# Substitutions in a minibinder for an Activator of Hsp90 ATPase homologue

The target is an Activator of Hsp90 ATPase homologue 1/2-like C-terminal domain-containing protein from an uncultured bacterium.

Target sequence: MWKMFIDKKVEINAPSSKVWDVITKNEYTKEWTSWFGSDVTVVSDWKLDSPVLWKTPDWKVDVEGNVTKVEPWKFLRYTVFDVGSGRYDVDEDDGVTFELSEKEGKTQLHMMHGDFWIMADGKKYYDMTEKSWDIILPKIKELAEK

Starting binder sequence: QSSTGLSRERMEKILRELMEIAIDFYREYVELRRRRGGGSTEDEERRDRQLRWALRVLFRMIAQLLDALAQQ

Computed backbone of the complex, before any changes:
Amino acid sequence: MWKMFIDKKVEINAPSSKVWDVITKNEYTKEWTSWFGSDVTVVSDWKLDSPVLWKTPDWKVDVEGNVTKVEPWKFLRYTVFDVGSGRYDVDEDDGVTFELSEKEGKTQLHMMHGDFWIMADGKKYYDMTEKSWDIILPKIKELAEK
Amino acid sequence: QSSTGLSRERMEKILRELMEIAIDFYREYVELRRRRGGGSTEDEERRDRQLRWALRVLFRMIAQLLDALAQQ
Repeated sequence: MWKMFIDKKVEINAPSSKVWDVITKNEYTKEWTSWFGSDVTVVSDWKLDSPVLWKTPDWKVDVEGNVTKVEPWKFLRYTVFDVGSGRYDVDEDDGVTFELSEKEGKTQLHMMHGDFWIMADGKKYYDMTEKSWDIILPKIKELAEK
Repeated sequence: QSSTGLSRERMEKILRELMEIAIDFYREYVELRRRRGGGSTEDEERRDRQLRWALRVLFRMIAQLLDALAQQ
């Protein structure tokens, strides 16, 4: 079965607890989600099955999803559905995945995002989203290393 | 540029690529609206929303990169 996932790794000179805070706490997420779209914030309590909502300044939901797997300081996966697509059935590995591996006070952040193969015009959305992560991942690293 | 964590060269490359991607989305959007005759189906309305959403996101990212480059 052919799949299309964005797959990126970044080395961060910070413990995984700090990296976790940067990807989950609003005080940090607002800093890097603004680079994804200057007015976008992400709202979630990050519990299994809880909503993950990407909101614009007028408080309209742009993208929505749910947490499908969470292990604090280690693993987070959630689905993402843009407002136009609505929700649809996906495989268990679908969505955004952050996996954290800590060694000697440093963290490898492994980010995956897909599956774009199952989307109409998926390559176009893959290219768009990949460039978004090229902006966002360095910002996450910077915030975590402060 | 410390605020972005990206070099000027890398930001310029990403900007050019985003602009090309945005042109592709815009061409599709124009084609969708050209084909609409008198009414639109639910599928056409959904696609219109998706394309407008994608273009909004792309333009926001492009604007932020331009601002970041201007801070250089």

Every structure and binding outcome here is predicted, and none is measured.

## Glutamate in place of Ser3, phenylalanine for Leu18, leucine for Phe25, valine for Leu58

Is this binder variant a predicted improvement or regression?

A large regression, so the starting sequence remains the working design. No reliable complex emerges, leaving the cause uncertain. Smaller side chains at 25 and 58, both on the binder's helices, may cover less of target Met128.

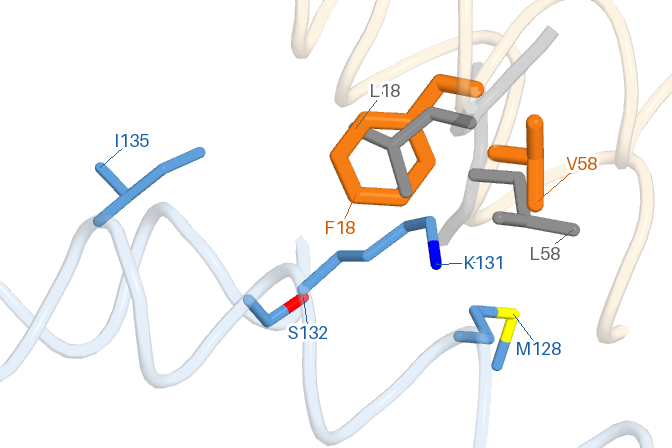
Phenylalanine for Leu18 and valine for Leu58 near target Met128 and Lys131, with old side chains gray, new ones orange and target residues blue. In every panel, a dashed line is a polar contact in that particular model; only those that persist from model to model count as bonds in the text.

## Aspartate in place of Gly5 and Glu17, arginine for Phe25, tyrosine for Ala68

How do these substitutions alter the modelled interaction?

They diminish it and are dropped. Arg25 loses the ring's contacts with target Tyr125 and Met128 and brings positive charge beside target Lys124, while Asp5 nears target Glu142. Lost packing and repulsion may both contribute. Asp17 and Tyr68 keep their predecessors' partners.

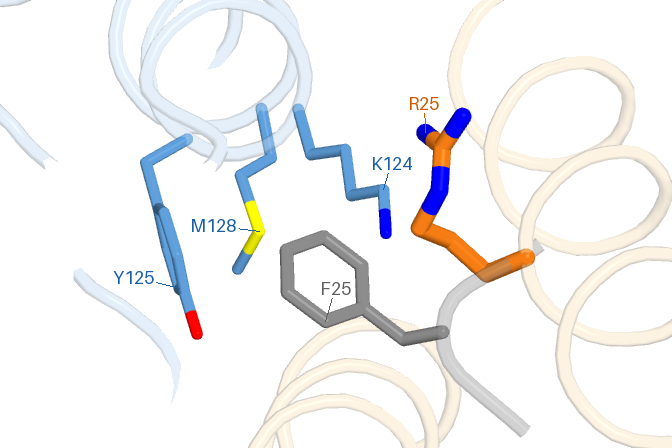
Arginine for Phe25 beside target Lys124, Tyr125 and Met128.

## Aspartate in place of Ser3, tryptophan for Thr4, tyrosine for Gly5, glutamine for Glu17

Are these substitutions expected to favour or disfavour binding?

Neither, and the working design stands. In the binder's opening loop, Trp4 leaves target Trp35 for a patch including Val10 and Pro138, while Asp3 and Tyr5 make no lasting contact. Gln17 trades a salt bridge to target Lys131 for a hydrogen bond.

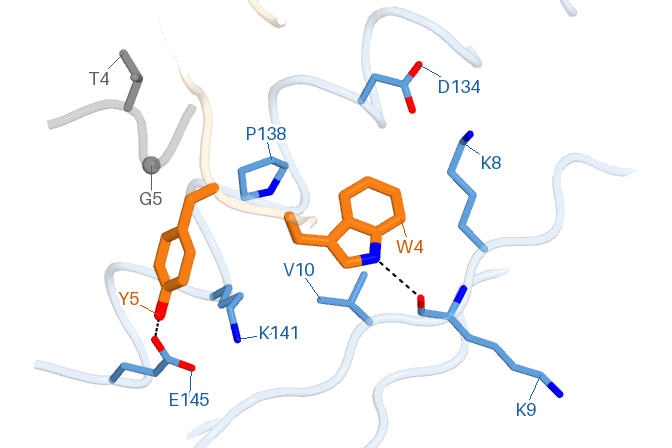
Tryptophan for Thr4 and tyrosine for Gly5 near target Lys8, Val10 and Pro138, with the old binder overlaid on the new pose.

## Aspartate in place of Glu28, isoleucine for Arg49

Relative to the working design, is this variant predicted to bind more tightly or loosely?

More tightly, and it becomes the working design. On the binder's second helix, Ile49 rests against target Val83, which arginine only grazed, a plausible hydrophobic gain. Asp28 keeps the salt bridge to target Lys124, and binder Asp24 adds another. Neither substitution is tested alone.

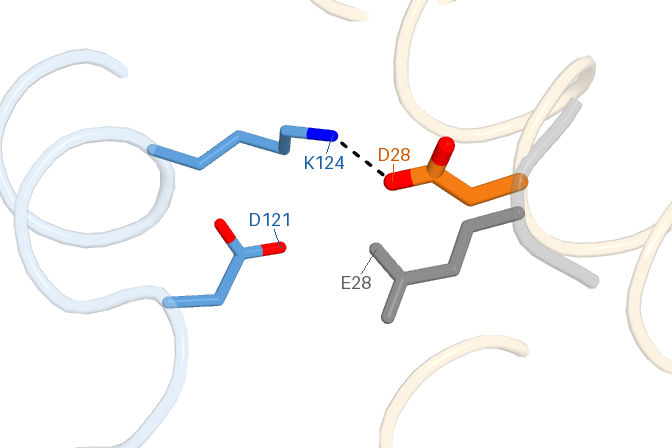
Aspartate for Glu28 beside target Asp121 and Lys124.

## Alanine in place of Arg10, leucine for Ile14 and Glu17, glutamine for Leu18

Does the prediction show an improvement or a regression?

A large regression, which is discarded. No dependable pose shows why. These first-helix substitutions remove the charges that paired with target Asp134 and Lys131, and reshape position 14, which lay against target Ile135.

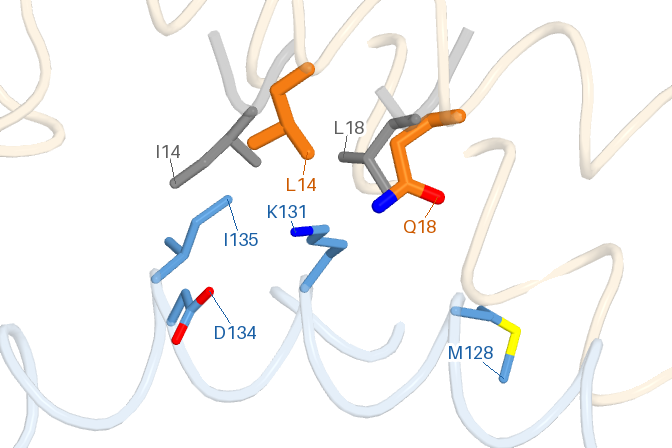
Leucine for Ile14 and glutamine for Leu18 near target Lys131, Asp134 and Ile135.

## Glutamine in place of Met61 and Leu65

What happens to the computed interaction?

It is diminished, so the working design stays. Gln61 gains hydrogen bonds to target Ser132 and the Trp35 backbone, but Gln65 gives up most of leucine's contact with target Trp35 and Ile135. Polar amides probably suit this hydrophobic patch poorly.

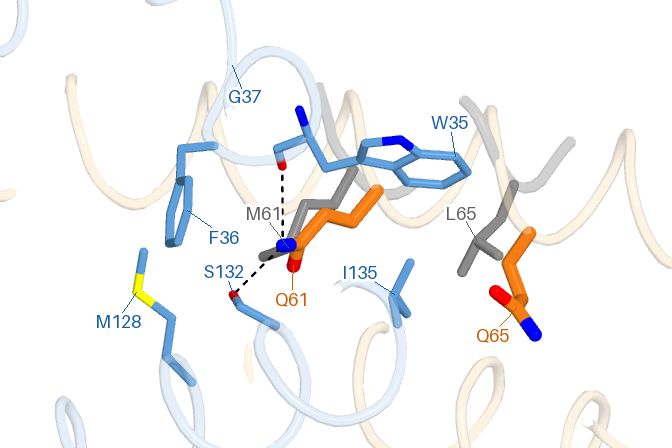
Glutamine for Met61 and Leu65 near target Trp35, Ser132 and Ile135.

## Leucine in place of Arg46, threonine for Gln50, serine for Arg56, aspartate for Arg60

Do these substitutions favour or disfavour predicted binding?

They strongly disfavour it and are set aside. With no credible pose, any explanation is tentative. Gln50 had hydrogen-bonded to target Asp82 and Ser85, Arg56 had paired with target Asp62, and Asp60 puts negative charge near the same acidic region.

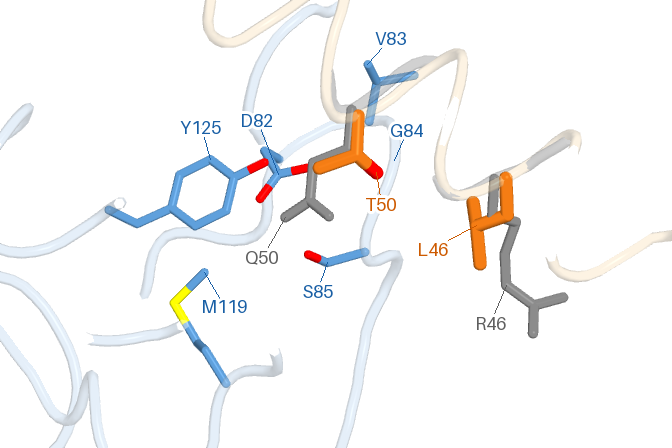
Threonine for Gln50 and leucine for Arg46 near target Asp82, Gly84 and Ser85, overlaid on the working design's pose.

## Threonine in place of Ile14, isoleucine for Arg56

Is this variant expected to be a tighter or a looser binder?

Much looser, and it is not kept. The smaller Thr14 still meets target Ile135 but loses Asp134. Uncharged Ile56 cannot bridge to target Asp62 and finds no other partner. Either loss could matter.

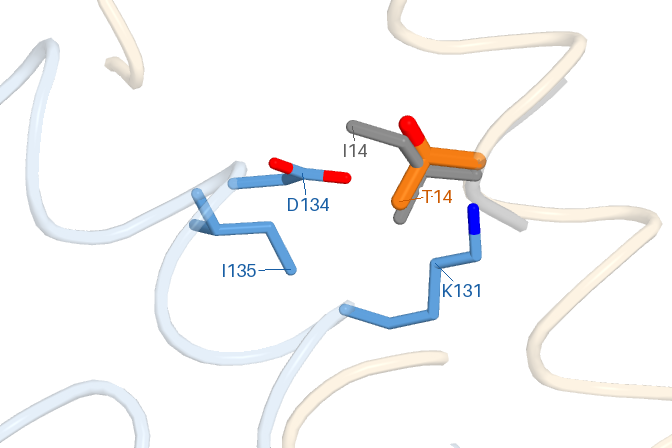
Threonine for Ile14 near target Lys131, Asp134 and Ile135.

## Glutamine in place of Ser3 and Arg10, arginine for Gln64, glutamate for Asp67

Is this a modelled improvement or regression?

An improvement, and all four substitutions enter the working design. Arg64 retains glutamine's contact with target Trp35, hydrogen-bonds to Ser34 and forms a salt bridge with Asp39. It is the likeliest contributor, though not isolated. Gln3 and Gln10 lose bonds to target Lys139 and Asp134, and Glu67 makes no stable contact.

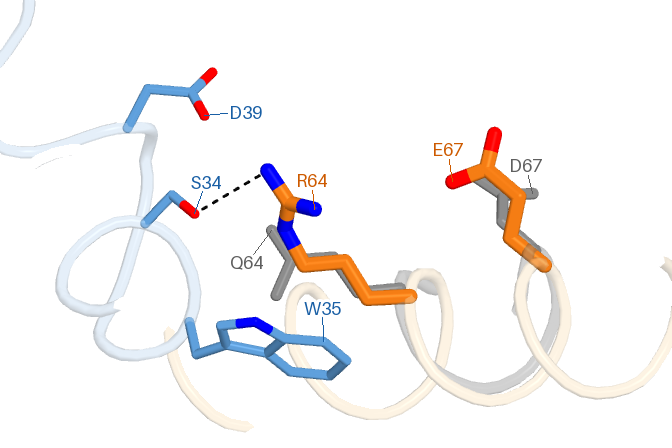
Arginine for Gln64 and glutamate for Asp67 near target Ser34, Trp35 and Asp39.

## Phenylalanine in place of Trp53, histidine for Leu58

How is the predicted interaction altered?

It is greatly diminished, and the working design is retained. The smaller ring of Phe53 keeps target Asp62 and Asp82 but no longer reaches Val63, Tyr125 or Met128. His58 still touches target Met128, though its polar ring may suit methionine less well.

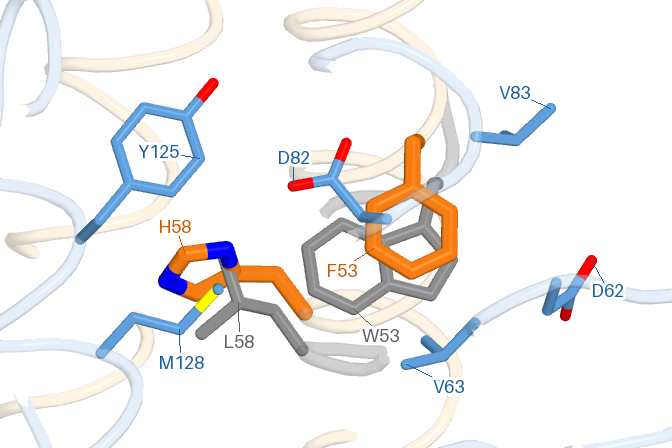
Phenylalanine for Trp53 and histidine for Leu58 near target Val63, Tyr125 and Met128.

## Glutamine in place of Leu18, leucine for Ile21, lysine for Arg64, valine for Leu65

Is computed binding favoured or disfavoured?

Neither, so nothing carries forward. Lys64 keeps target Ser34 and Trp35 but loses the Asp39 bridge, Val65 loses target Ile135, and Gln18 only brushes target Lys131. Leu21 adds target Lys124, which, with new contacts near the binder's N-terminus, may compensate.

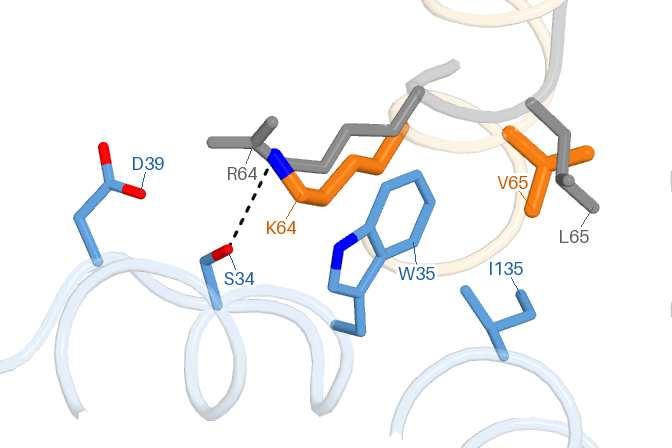
Lysine for Arg64 and valine for Leu65 near target Trp35, Asp39 and Ile135.

## Phenylalanine in place of Ile21, leucine for Arg47, valine for Met61 and Leu65

Is this variant predicted to bind more tightly or loosely?

Far more loosely; it yields no trustworthy complex and is dropped. Phe21 may crowd target Asp127 and Met128, Leu47 cannot pair with target Asp121, and Val61 may fall short of target Ser132 and Ile135. Val65 was tolerated in the previous combination.

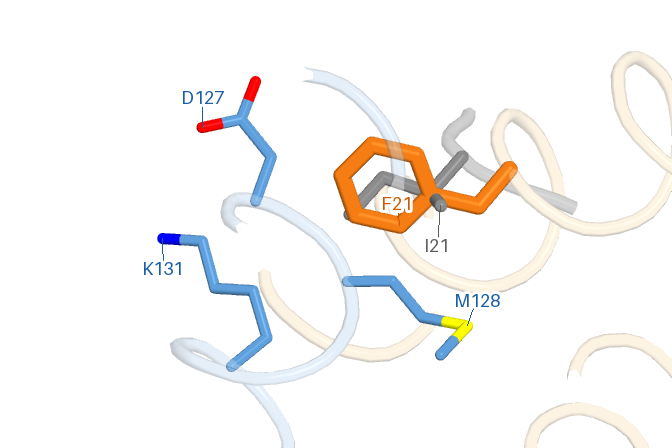
Phenylalanine for Ile21 near target Asp127, Met128 and Lys131.

## Asparagine in place of Ile21, phenylalanine for Leu51, leucine for Met61, methionine for Arg64

Should an improvement or a regression be expected?

A large regression, leaving the working design unchanged. The pose is too uncertain to assign a cause. Asn21 puts a polar group where isoleucine met target Met128, and Met64 lacks the charge that paired with target Asp39.

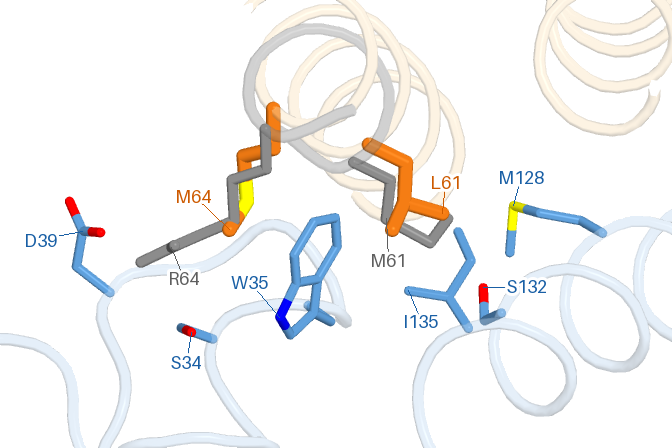
Leucine for Met61 and methionine for Arg64 near target Trp35, Asp39 and Ser132.

## Glutamate in place of Asp28, arginine for Leu58, tryptophan for Arg60, isoleucine for Leu65

What do these substitutions do to the modelled interaction?

They diminish it sharply and are rejected. No convincing pose forms, but Arg58 may force charge against target Met128, and Trp60 cannot reproduce arginine's salt bridge to target Asp39. Glu28 merely restores the starting residue.

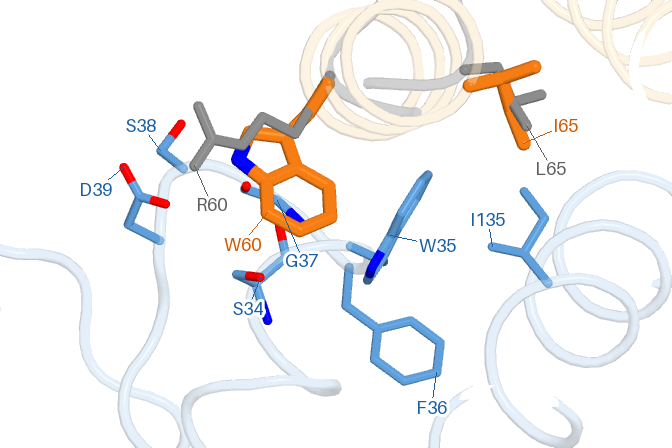
Tryptophan for Arg60 and isoleucine for Leu65 near target Trp35, Gly37 and Asp39, overlaid on the working design's pose.

## Valine in place of Phe25, leucine for Arg64

Do these substitutions favour or disfavour binding in the prediction?

They strongly disfavour it, and neither is kept. Val25 loses target Tyr125 and Met128 and scarcely reaches Lys124. Leu64 keeps target Trp35 but cannot bond with Ser34 or Asp39. Both losses may count.

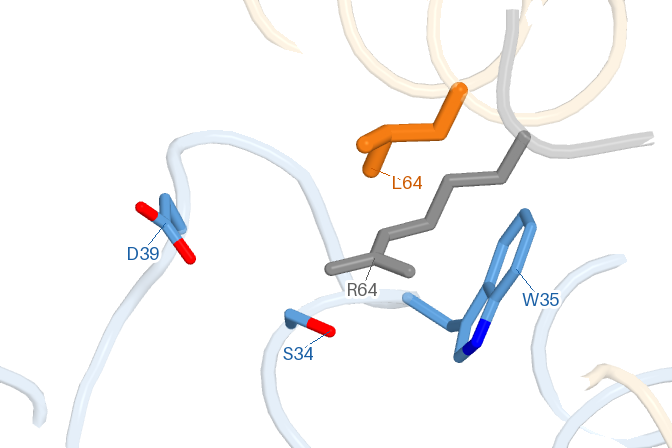
Leucine for Arg64 near target Ser34, Trp35 and Asp39.

## Threonine in place of Ile14, leucine for Glu17, isoleucine for Leu58, tryptophan for Arg64

Is predicted binding tighter or looser?

Much looser, so the variant is discarded. The binder shifts: Thr14 leaves target Asp134 and Ile135 for Lys131, Leu17 loses the bridge to that lysine, and Ile58 stays on target Met128. Trp64 meets target Trp35 and Ile135 but forfeits arginine's polar bonds.

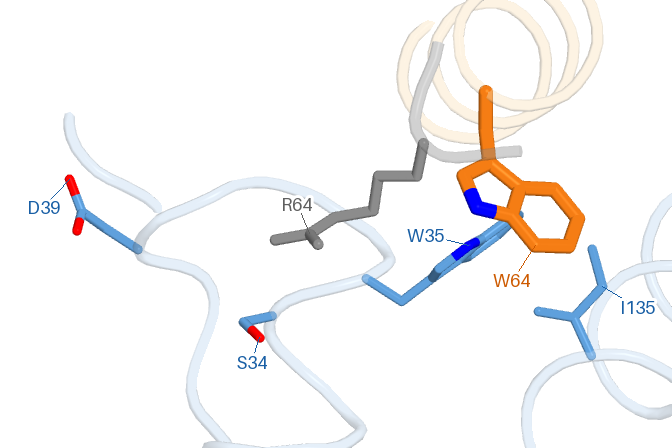
Tryptophan for Arg64 near target Trp35, Asp39 and Ile135.

## What the predictions favor

The best design carries Gln3, Gln10, Asp28, Ile49, Arg64 and Glu67, and is predicted to bind far better than the start.

Its sequence: QSQTGLSREQMEKILRELMEIAIDFYRDYVELRRRRGGGSTEDEERRDIQLRWALRVLFRMIARLLEALAQQ

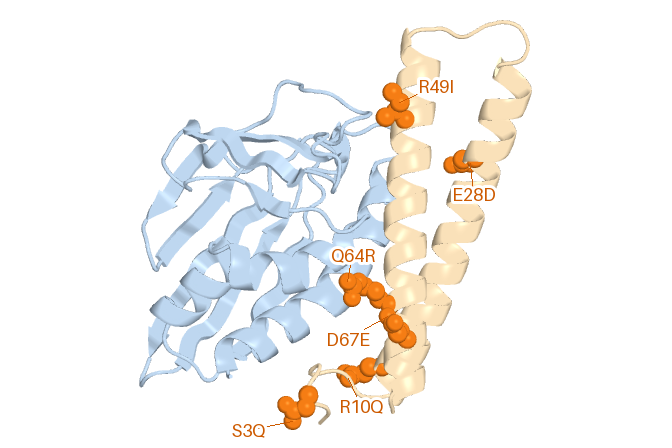
The final complex, with the target pale blue, the binder pale orange and substituted side chains as orange spheres.

Because substitutions always come in groups, each position's preference is an inference. The predictions favor a hydrophobic centre, with binder Phe25 and Trp53 over target Tyr125 and Met128, supported by Leu58 and by isoleucine or leucine at 21. Binder Ile14, Met61 and Leu65 cover target Ile135, and Ile49 meets target Val83.

Around this centre they favor complementary charge: binder Arg56 facing target Asp62, Arg60 and Arg64 facing target Asp39, and Asp28 facing target Lys124. Binder Gln50 supplies hydrogen bonds to target Asp82 and Ser85. The opening loop and positions 10 and 18 appear more tolerant.

The changes to avoid are smaller rings or non-aromatic residues at binder positions 25 and 53, polar side chains at the hydrophobic contacts of 14, 58, 61 and 65, and hydrophobic or acidic replacements for the arginines at 56, 60 and 64.